The target is autophagy-related protein 8f from Arabidopsis thaliana.

Target sequence: MAKSSFKQEHDLEKRRAEAARIREKYPDRIPVIVEKAEKSDIPTIDKKKYLVPADLTVGQFVYVIRKRIKLSAEKAIFIFVDNVLPPAGALMSSVYEEKKDDDGFLYVTYSGENTFG

The binder is an 80-residue minibinder that starts as: DEEEEEKEEFEKLFDELVDIVEEVLDKILAKMKAEDDDEEDAEWIVNDFFMRIMAYVIKNKSVEAAKEFLQFVREIKKSQ

The target site centres on a strand running from K49 to V52. On one side lies a hydrophobic pocket involving I22, I33 and F105, and on the other a helix bearing F61, Y63 and V64. Lysines and arginines ring both.

Every structure here is computed, and each gain, loss or neutral effect is an estimate rather than a measurement. Each mutant is made from, and compared with, the best design so far, called the template. Mutated residues belong to the binder, and the partners they contact belong to the target.

## Mutant 1

Problem: Binder F14, in helix 1, rests against target Y63 and K67. M51, in helix 2, nestles among Y50, L51, P53, F61 and V64. What does F14→D/M51→N do?

Solution: It is expected to reduce affinity greatly. D14 forms a hydrogen bond to Y63 and a salt bridge to K67, while N51 only bonds to the L51 backbone. These polar links probably cannot replace the lost hydrophobic packing.

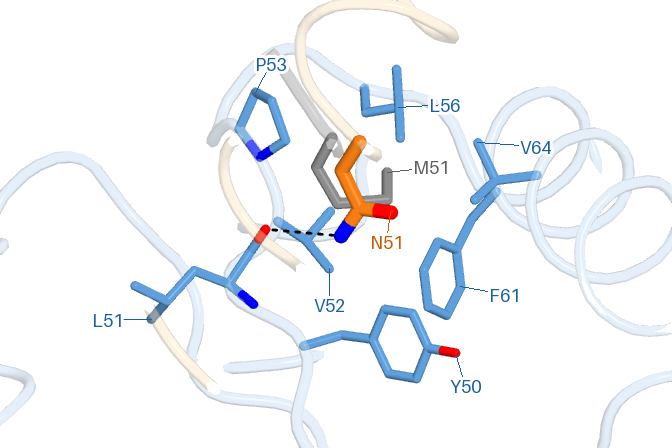
M51→N near target L51, P53 and F61, with the old side chain gray, the new one orange and target residues blue. In every panel, a dashed line is a polar contact in that particular model; a bond that most other predictions lack is treated as absent in the text.

## Mutant 2

Problem: In helix 2, binder F50 lies against target V64 and R68, and I58 against Q60 and Y63. How does F50→I/I58→T fare?

Solution: A large loss is predicted. T58 keeps both partners, but I50 misses V64, and binder N47 loses its hydrogen bond to R68. The smaller side chains may cover the target helix less well.

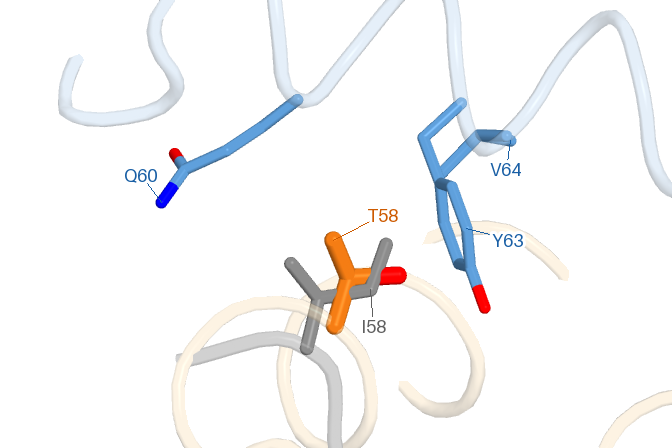
I58→T beside target Q60, Y63 and V64.

## Mutant 3

Problem: Binder D15 lies along target K67 and forms a salt bridge with it, while F50 touches V64 and R68. What follows from D15→L/F50→Y?

Solution: The result is a predicted loss. Both new residues retain the packing partners, but leucine cannot pair with the charge of K67, a plausible cause.

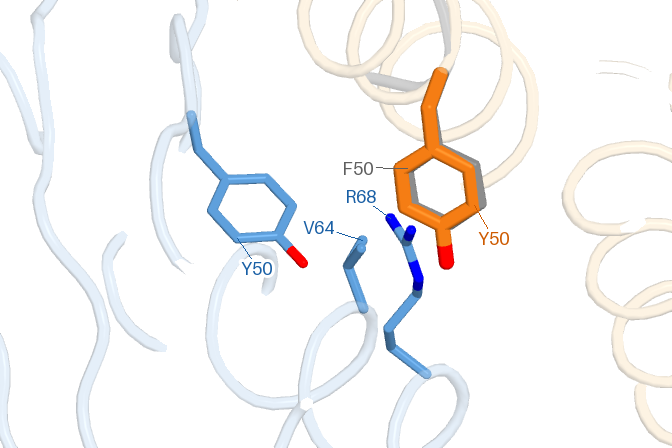
Binder F50→Y near target Y50, V64 and R68.

## Mutant 4

Problem: Binder L29 only grazes target K47. E43 lies against K47 and K49 and hydrogen-bonds to the backbone of K48 and K49. What is the effect of L29→T/E43→L?

Solution: The pair is expected to reduce affinity. Neither new residue holds a lasting contact. Leucine's side chain cannot hydrogen-bond, which probably loosens the grip on the target strand.

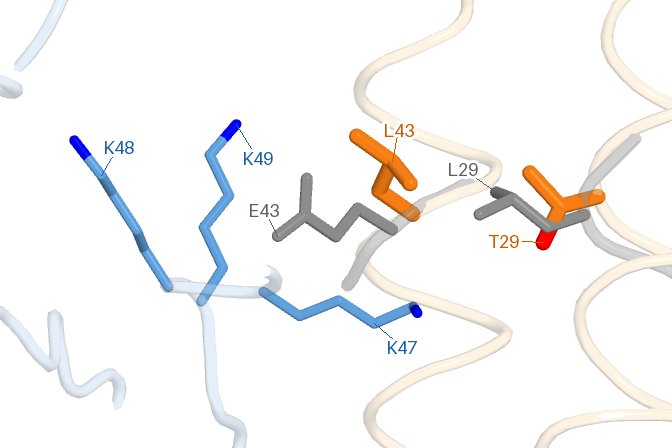
L29→T/E43→L with target K47, K48 and K49.

## Mutant 5

Problem: Binder W44 hydrogen-bonds to target E18 and sits among I22, P31, I33, K49, Y50, L51 and F105. K59 pairs with D55. What happens with W44→D/K59→Y?

Solution: Predicted affinity falls. D44 forms salt bridges to R21 and K49 and touches I22 and Y26, but nears the negative E18. Y59 finds no stable partner, and binder E43 loses its backbone bonds. Vacating the pocket likely contributes.

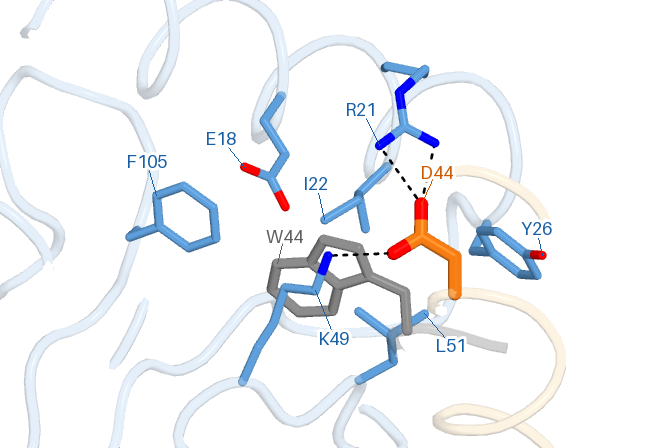
W44→D among target E18, R21, I22, K49 and F105.

## Mutant 6

Problem: In helix 1, binder E11 touches and hydrogen-bonds to target Y63 and pairs with K67. E22 forms salt bridges to R68 and K70. How does E11→D/E22→Q compare?

Solution: It is expected to enhance affinity and becomes the template. D11 keeps both polar links, while Q22 leans on R68 and hydrogen-bonds to K70. Binder L29 also settles against K47. With two salt bridges gone, the contacts do not clearly explain the gain.

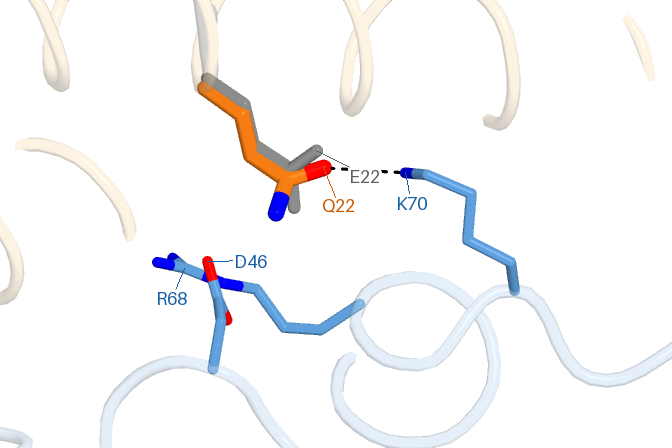
E22→Q near target D46, R68 and K70.

## Mutant 7

Problem: Binder F50 contacts target V64 and R68, and K59 forms a salt bridge to D55. What does F50→Y/K59→Q do?

Solution: Predicted affinity holds about level, so the template stays. The tyrosine retains only R68, while Q59 touches L56 and hydrogen-bonds to the side chain and backbone of D55. Those bonds may stand in for the salt bridge.

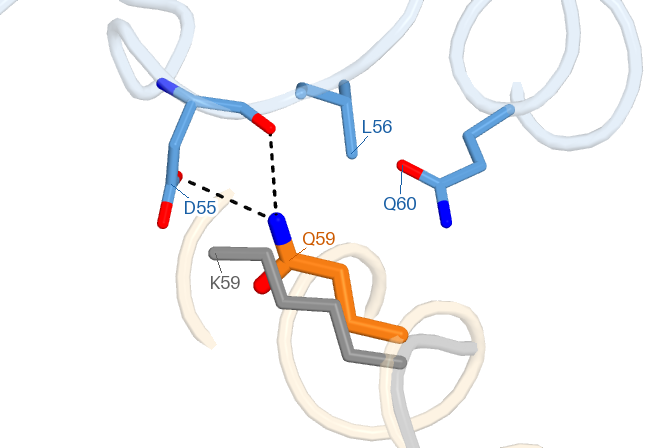
K59→Q beside target D55, L56 and Q60.

## Mutant 8

Problem: Binder V18 rests on target K67, while D48 pairs with R29 and touches L51. What comes of V18→S/D48→Y?

Solution: The predicted loss is large. Y48 lies against R29 and L51, but S18 scarcely reaches K67 or R68, and binder M51 loses contact with L51. Lost nonpolar packing at position 18 may matter, though neither mutation is tested alone.

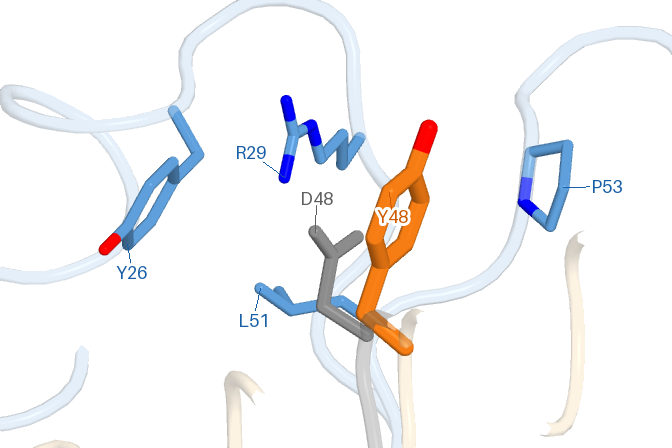
D48→Y near target Y26, R29 and L51.

## Mutant 9

Problem: Binder D26 pairs with target K47 while sitting near the negative D46, and L29 touches K47. How does D26→N/L29→K fare?

Solution: This mutant is expected to reduce affinity. N26 has no lasting contact, and K29 puts a positive charge near K47. Attraction to that lysine has probably given way to repulsion.

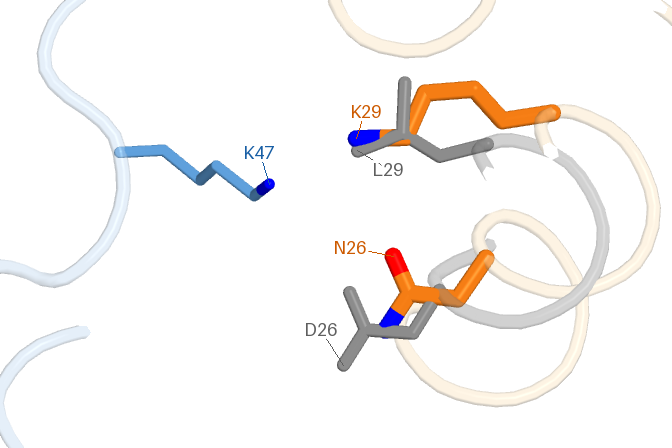
D26→N/L29→K beside target K47.

## Mutant 10

Problem: Binder Q22 touches target R68 and hydrogen-bonds to K70. D48 pairs with R29 and contacts L51. What follows from Q22→R/D48→V?

Solution: Little change is predicted. R22 lies along R68 and bonds to its backbone, but brings positive charge near R68 and K70. V48 touches Y26 and L51 without the salt bridge. New contacts may offset poorer charge matching.

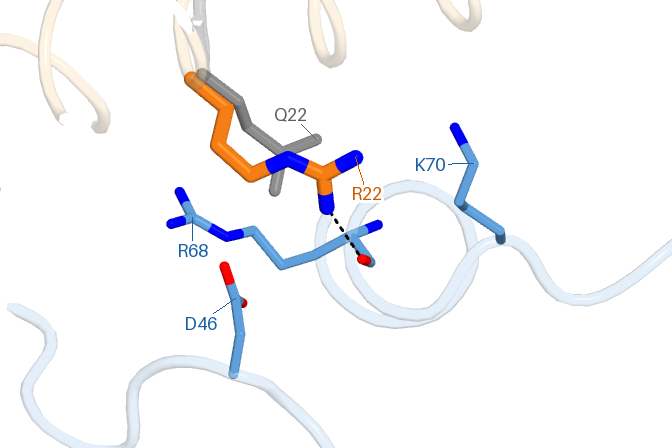
Q22→R near target D46, R68 and K70.

## Mutant 11

Problem: Binder D48 touches target L51 and pairs with R29. One turn along helix 2, R52 presses against that same positive R29. What does D48→Y/R52→T do?

Solution: A predicted gain makes this the new template. Y48 spreads across Y26, R29 and L51, and T52 hydrogen-bonds to R29. Broader packing and relief of repulsion between the arginines may both help.

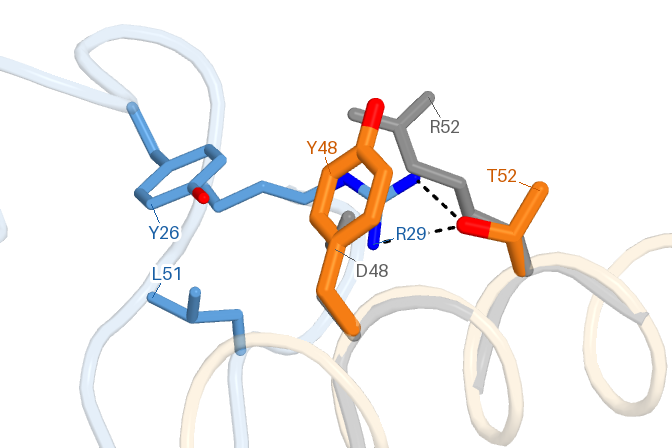
D48→Y/R52→T with target Y26, R29 and L51.

## Mutant 12

Problem: Binder E40 just brushes target R21, whereas M51 contacts Y50, L51, V52, P53, F61 and V64. What happens with E40→Q/M51→I?

Solution: A loss is predicted. Q40 remains peripheral, and I51 keeps only P53, F61 and V64. Branched isoleucine apparently cannot reach the strand as flexible methionine does.

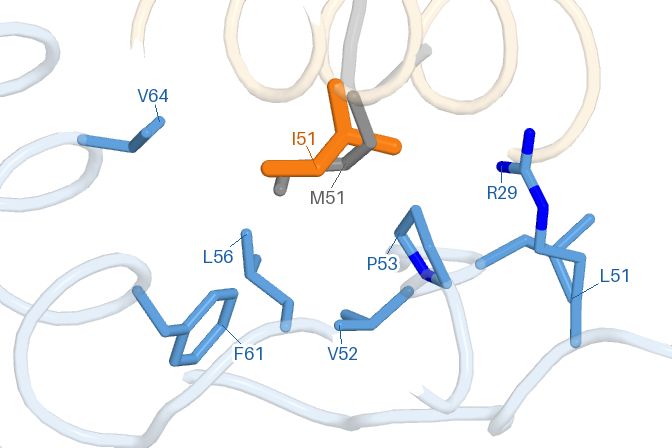
M51→I among target L51, V52, P53, F61 and V64.

## Mutant 13

Problem: Binder E43 touches target K47 and K49 and bonds to the backbone of K48 and K49. A55 sits against P53. How does E43→Y/A55→M compare?

Solution: The mutations are expected to reduce affinity. M55 adds contacts with D55 and L56, but Y43 retains only K47. As with leucine at 43, the missing backbone bonds are a likely cost.

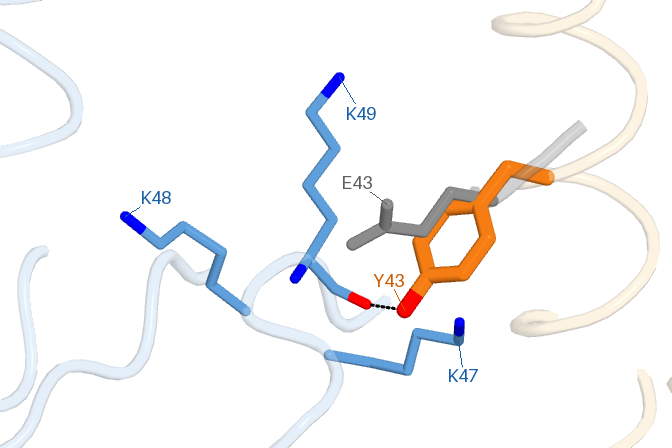
E43→Y beside target K47, K48 and K49.

## Mutant 14

Problem: Binder F14 now contacts target Y63, V64 and K67, and L29 rests on K47. What is the effect of F14→M/L29→F?

Solution: The predicted effect is neutral. M14 keeps only Y63, and F29 stays on K47. New contacts from binder V46 to K47 and binder M54 to K67 may compensate.

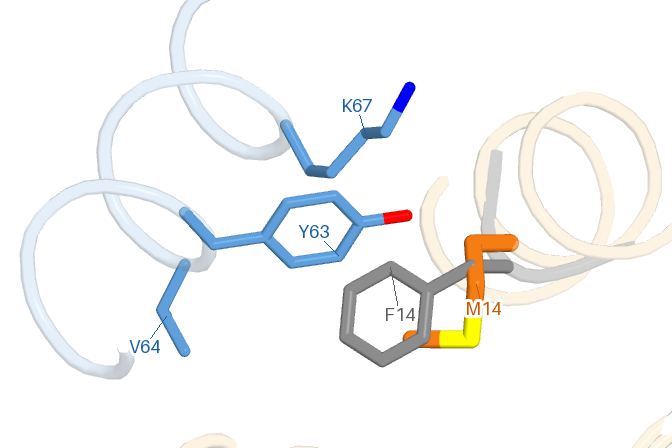
F14→M near target Y63, V64 and K67.

## Mutant 15

Problem: Binder E40 skims target R21, while K59 pairs with D55 and touches L56. What comes of E40→D/K59→Q?

Solution: Computed affinity is essentially unchanged. D40 makes only glancing contacts. Q59 keeps L56 and again hydrogen-bonds to D55, suggesting that this position can do without a charge.

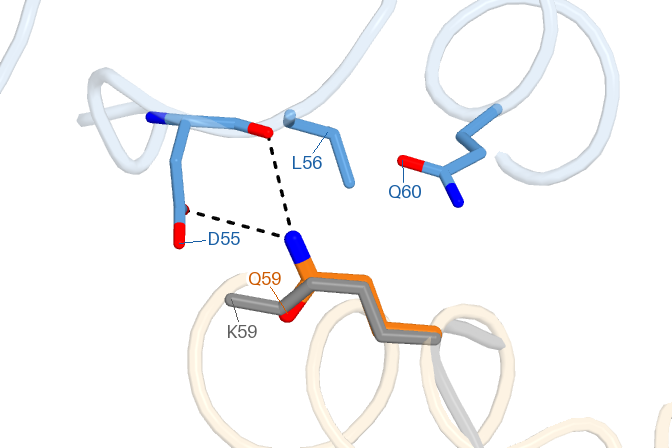
K59→Q with target D55, L56 and Q60.

## Mutant 16

Problem: Binder F14 covers target Y63, V64 and K67, and F50 meets V64 and R68. How does F14→W/F50→Q fare?

Solution: It is expected to reduce affinity sharply. W14 keeps Y63 and K67, Q50 hardly reaches R68, and binder D11 loses its salt bridge to K67. Neither new residue touches V64, so disrupted hydrophobic packing is a likely reason.

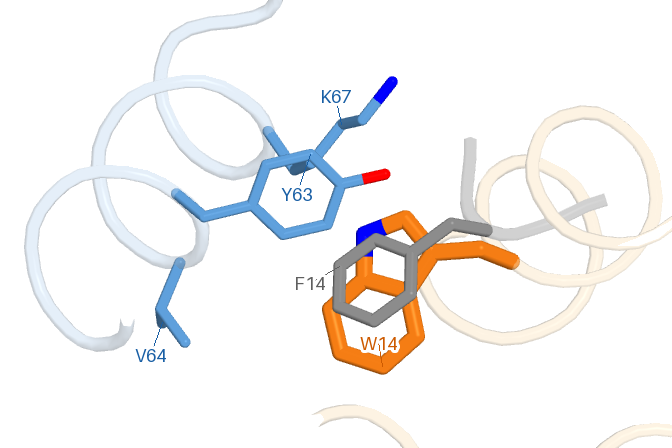
F14→W beside target Y63, V64 and K67.

## Mutant 17

Problem: Binder V18 touches target K67, and D26 pairs with K47 close to D46. What does V18→I/D26→N do?

Solution: No appreciable change is predicted. I18 reaches both K67 and R68, perhaps balancing the salt bridge that N26 gives up. This hints that the loss in mutant 9 involves more than D26→N.

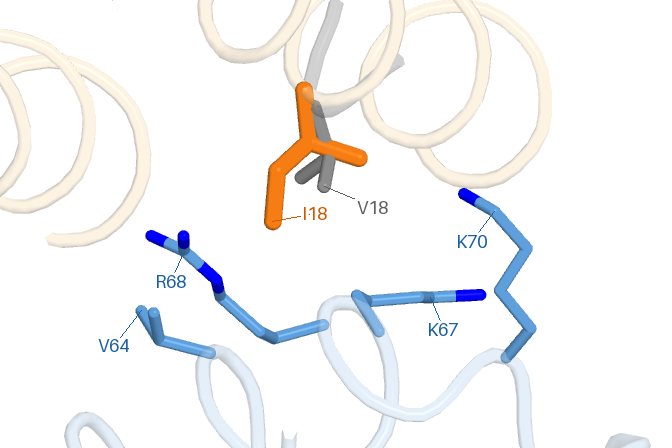
V18→I near target V64, K67 and R68.

## Mutant 18

Problem: Binder Y48 lies across target Y26, R29 and L51, and I58 contacts Q60 and Y63. What follows from Y48→N/I58→V?

Solution: Predicted affinity stays about the same. N48 touches only L51, V58 keeps both partners, and binder A55 gains L56. The aromatic ring at 48 therefore seems dispensable here.

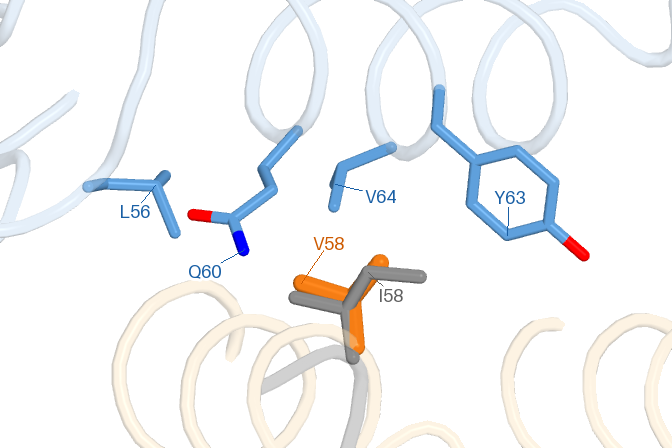
I58→V beside target L56, Q60 and Y63.

## The resulting design

The best design overall is mutant 11, carrying E11→D/E22→Q/D48→Y/R52→T. Its interface is modelled with confidence, and its predicted affinity exceeds that of the starting design.

Final sequence: DEEEEEKEEFDKLFDELVDIVQEVLDKILAKMKAEDDDEEDAEWIVNYFFMTIMAYVIKNKSVEAAKEFLQFVREIKKSQ

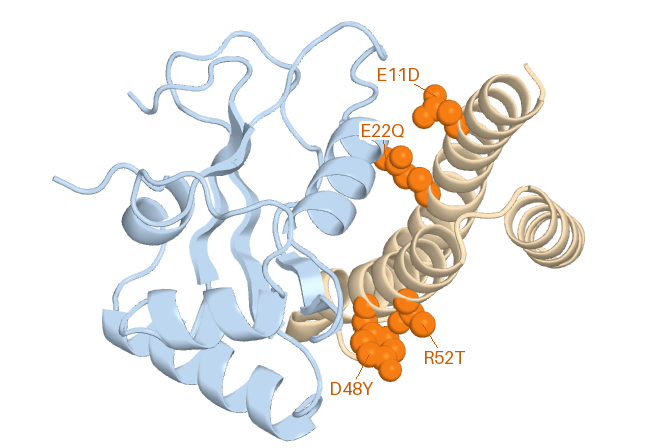
The final complex, with the target pale blue, the binder pale orange and side chains that differ from the start as orange spheres.

## What the target wants

The predictions favor a hydrophobic centre on the binder, with W44 in the pocket by target I22 and F105, and M51 reaching between the target's strand and helix. Binder positions 14 and 50 cover that helix. Phenylalanine suits both, with methionine tolerated at 14 and tyrosine at 50 in one of two pairings. Valine or isoleucine fits at 18 and 58.

Around this centre, the models favor glutamate at binder 43 to bond with the target backbone, and lysine or glutamine at 59 for target D55. The predicted gains come from two pairs of binder residues: D11 with Q22, and Y48 with T52, although position 48 accepts varied side chains.

Because every mutant carries two mutations, individual preferences remain inferences. Still, the predictions argue against small or acyclic polar residues at binder 14, 18, 44, 50 and 51, isoleucine at 50 or 51, hydrophobic replacements for D15 or E43, and a positive charge at 29 beside target K47.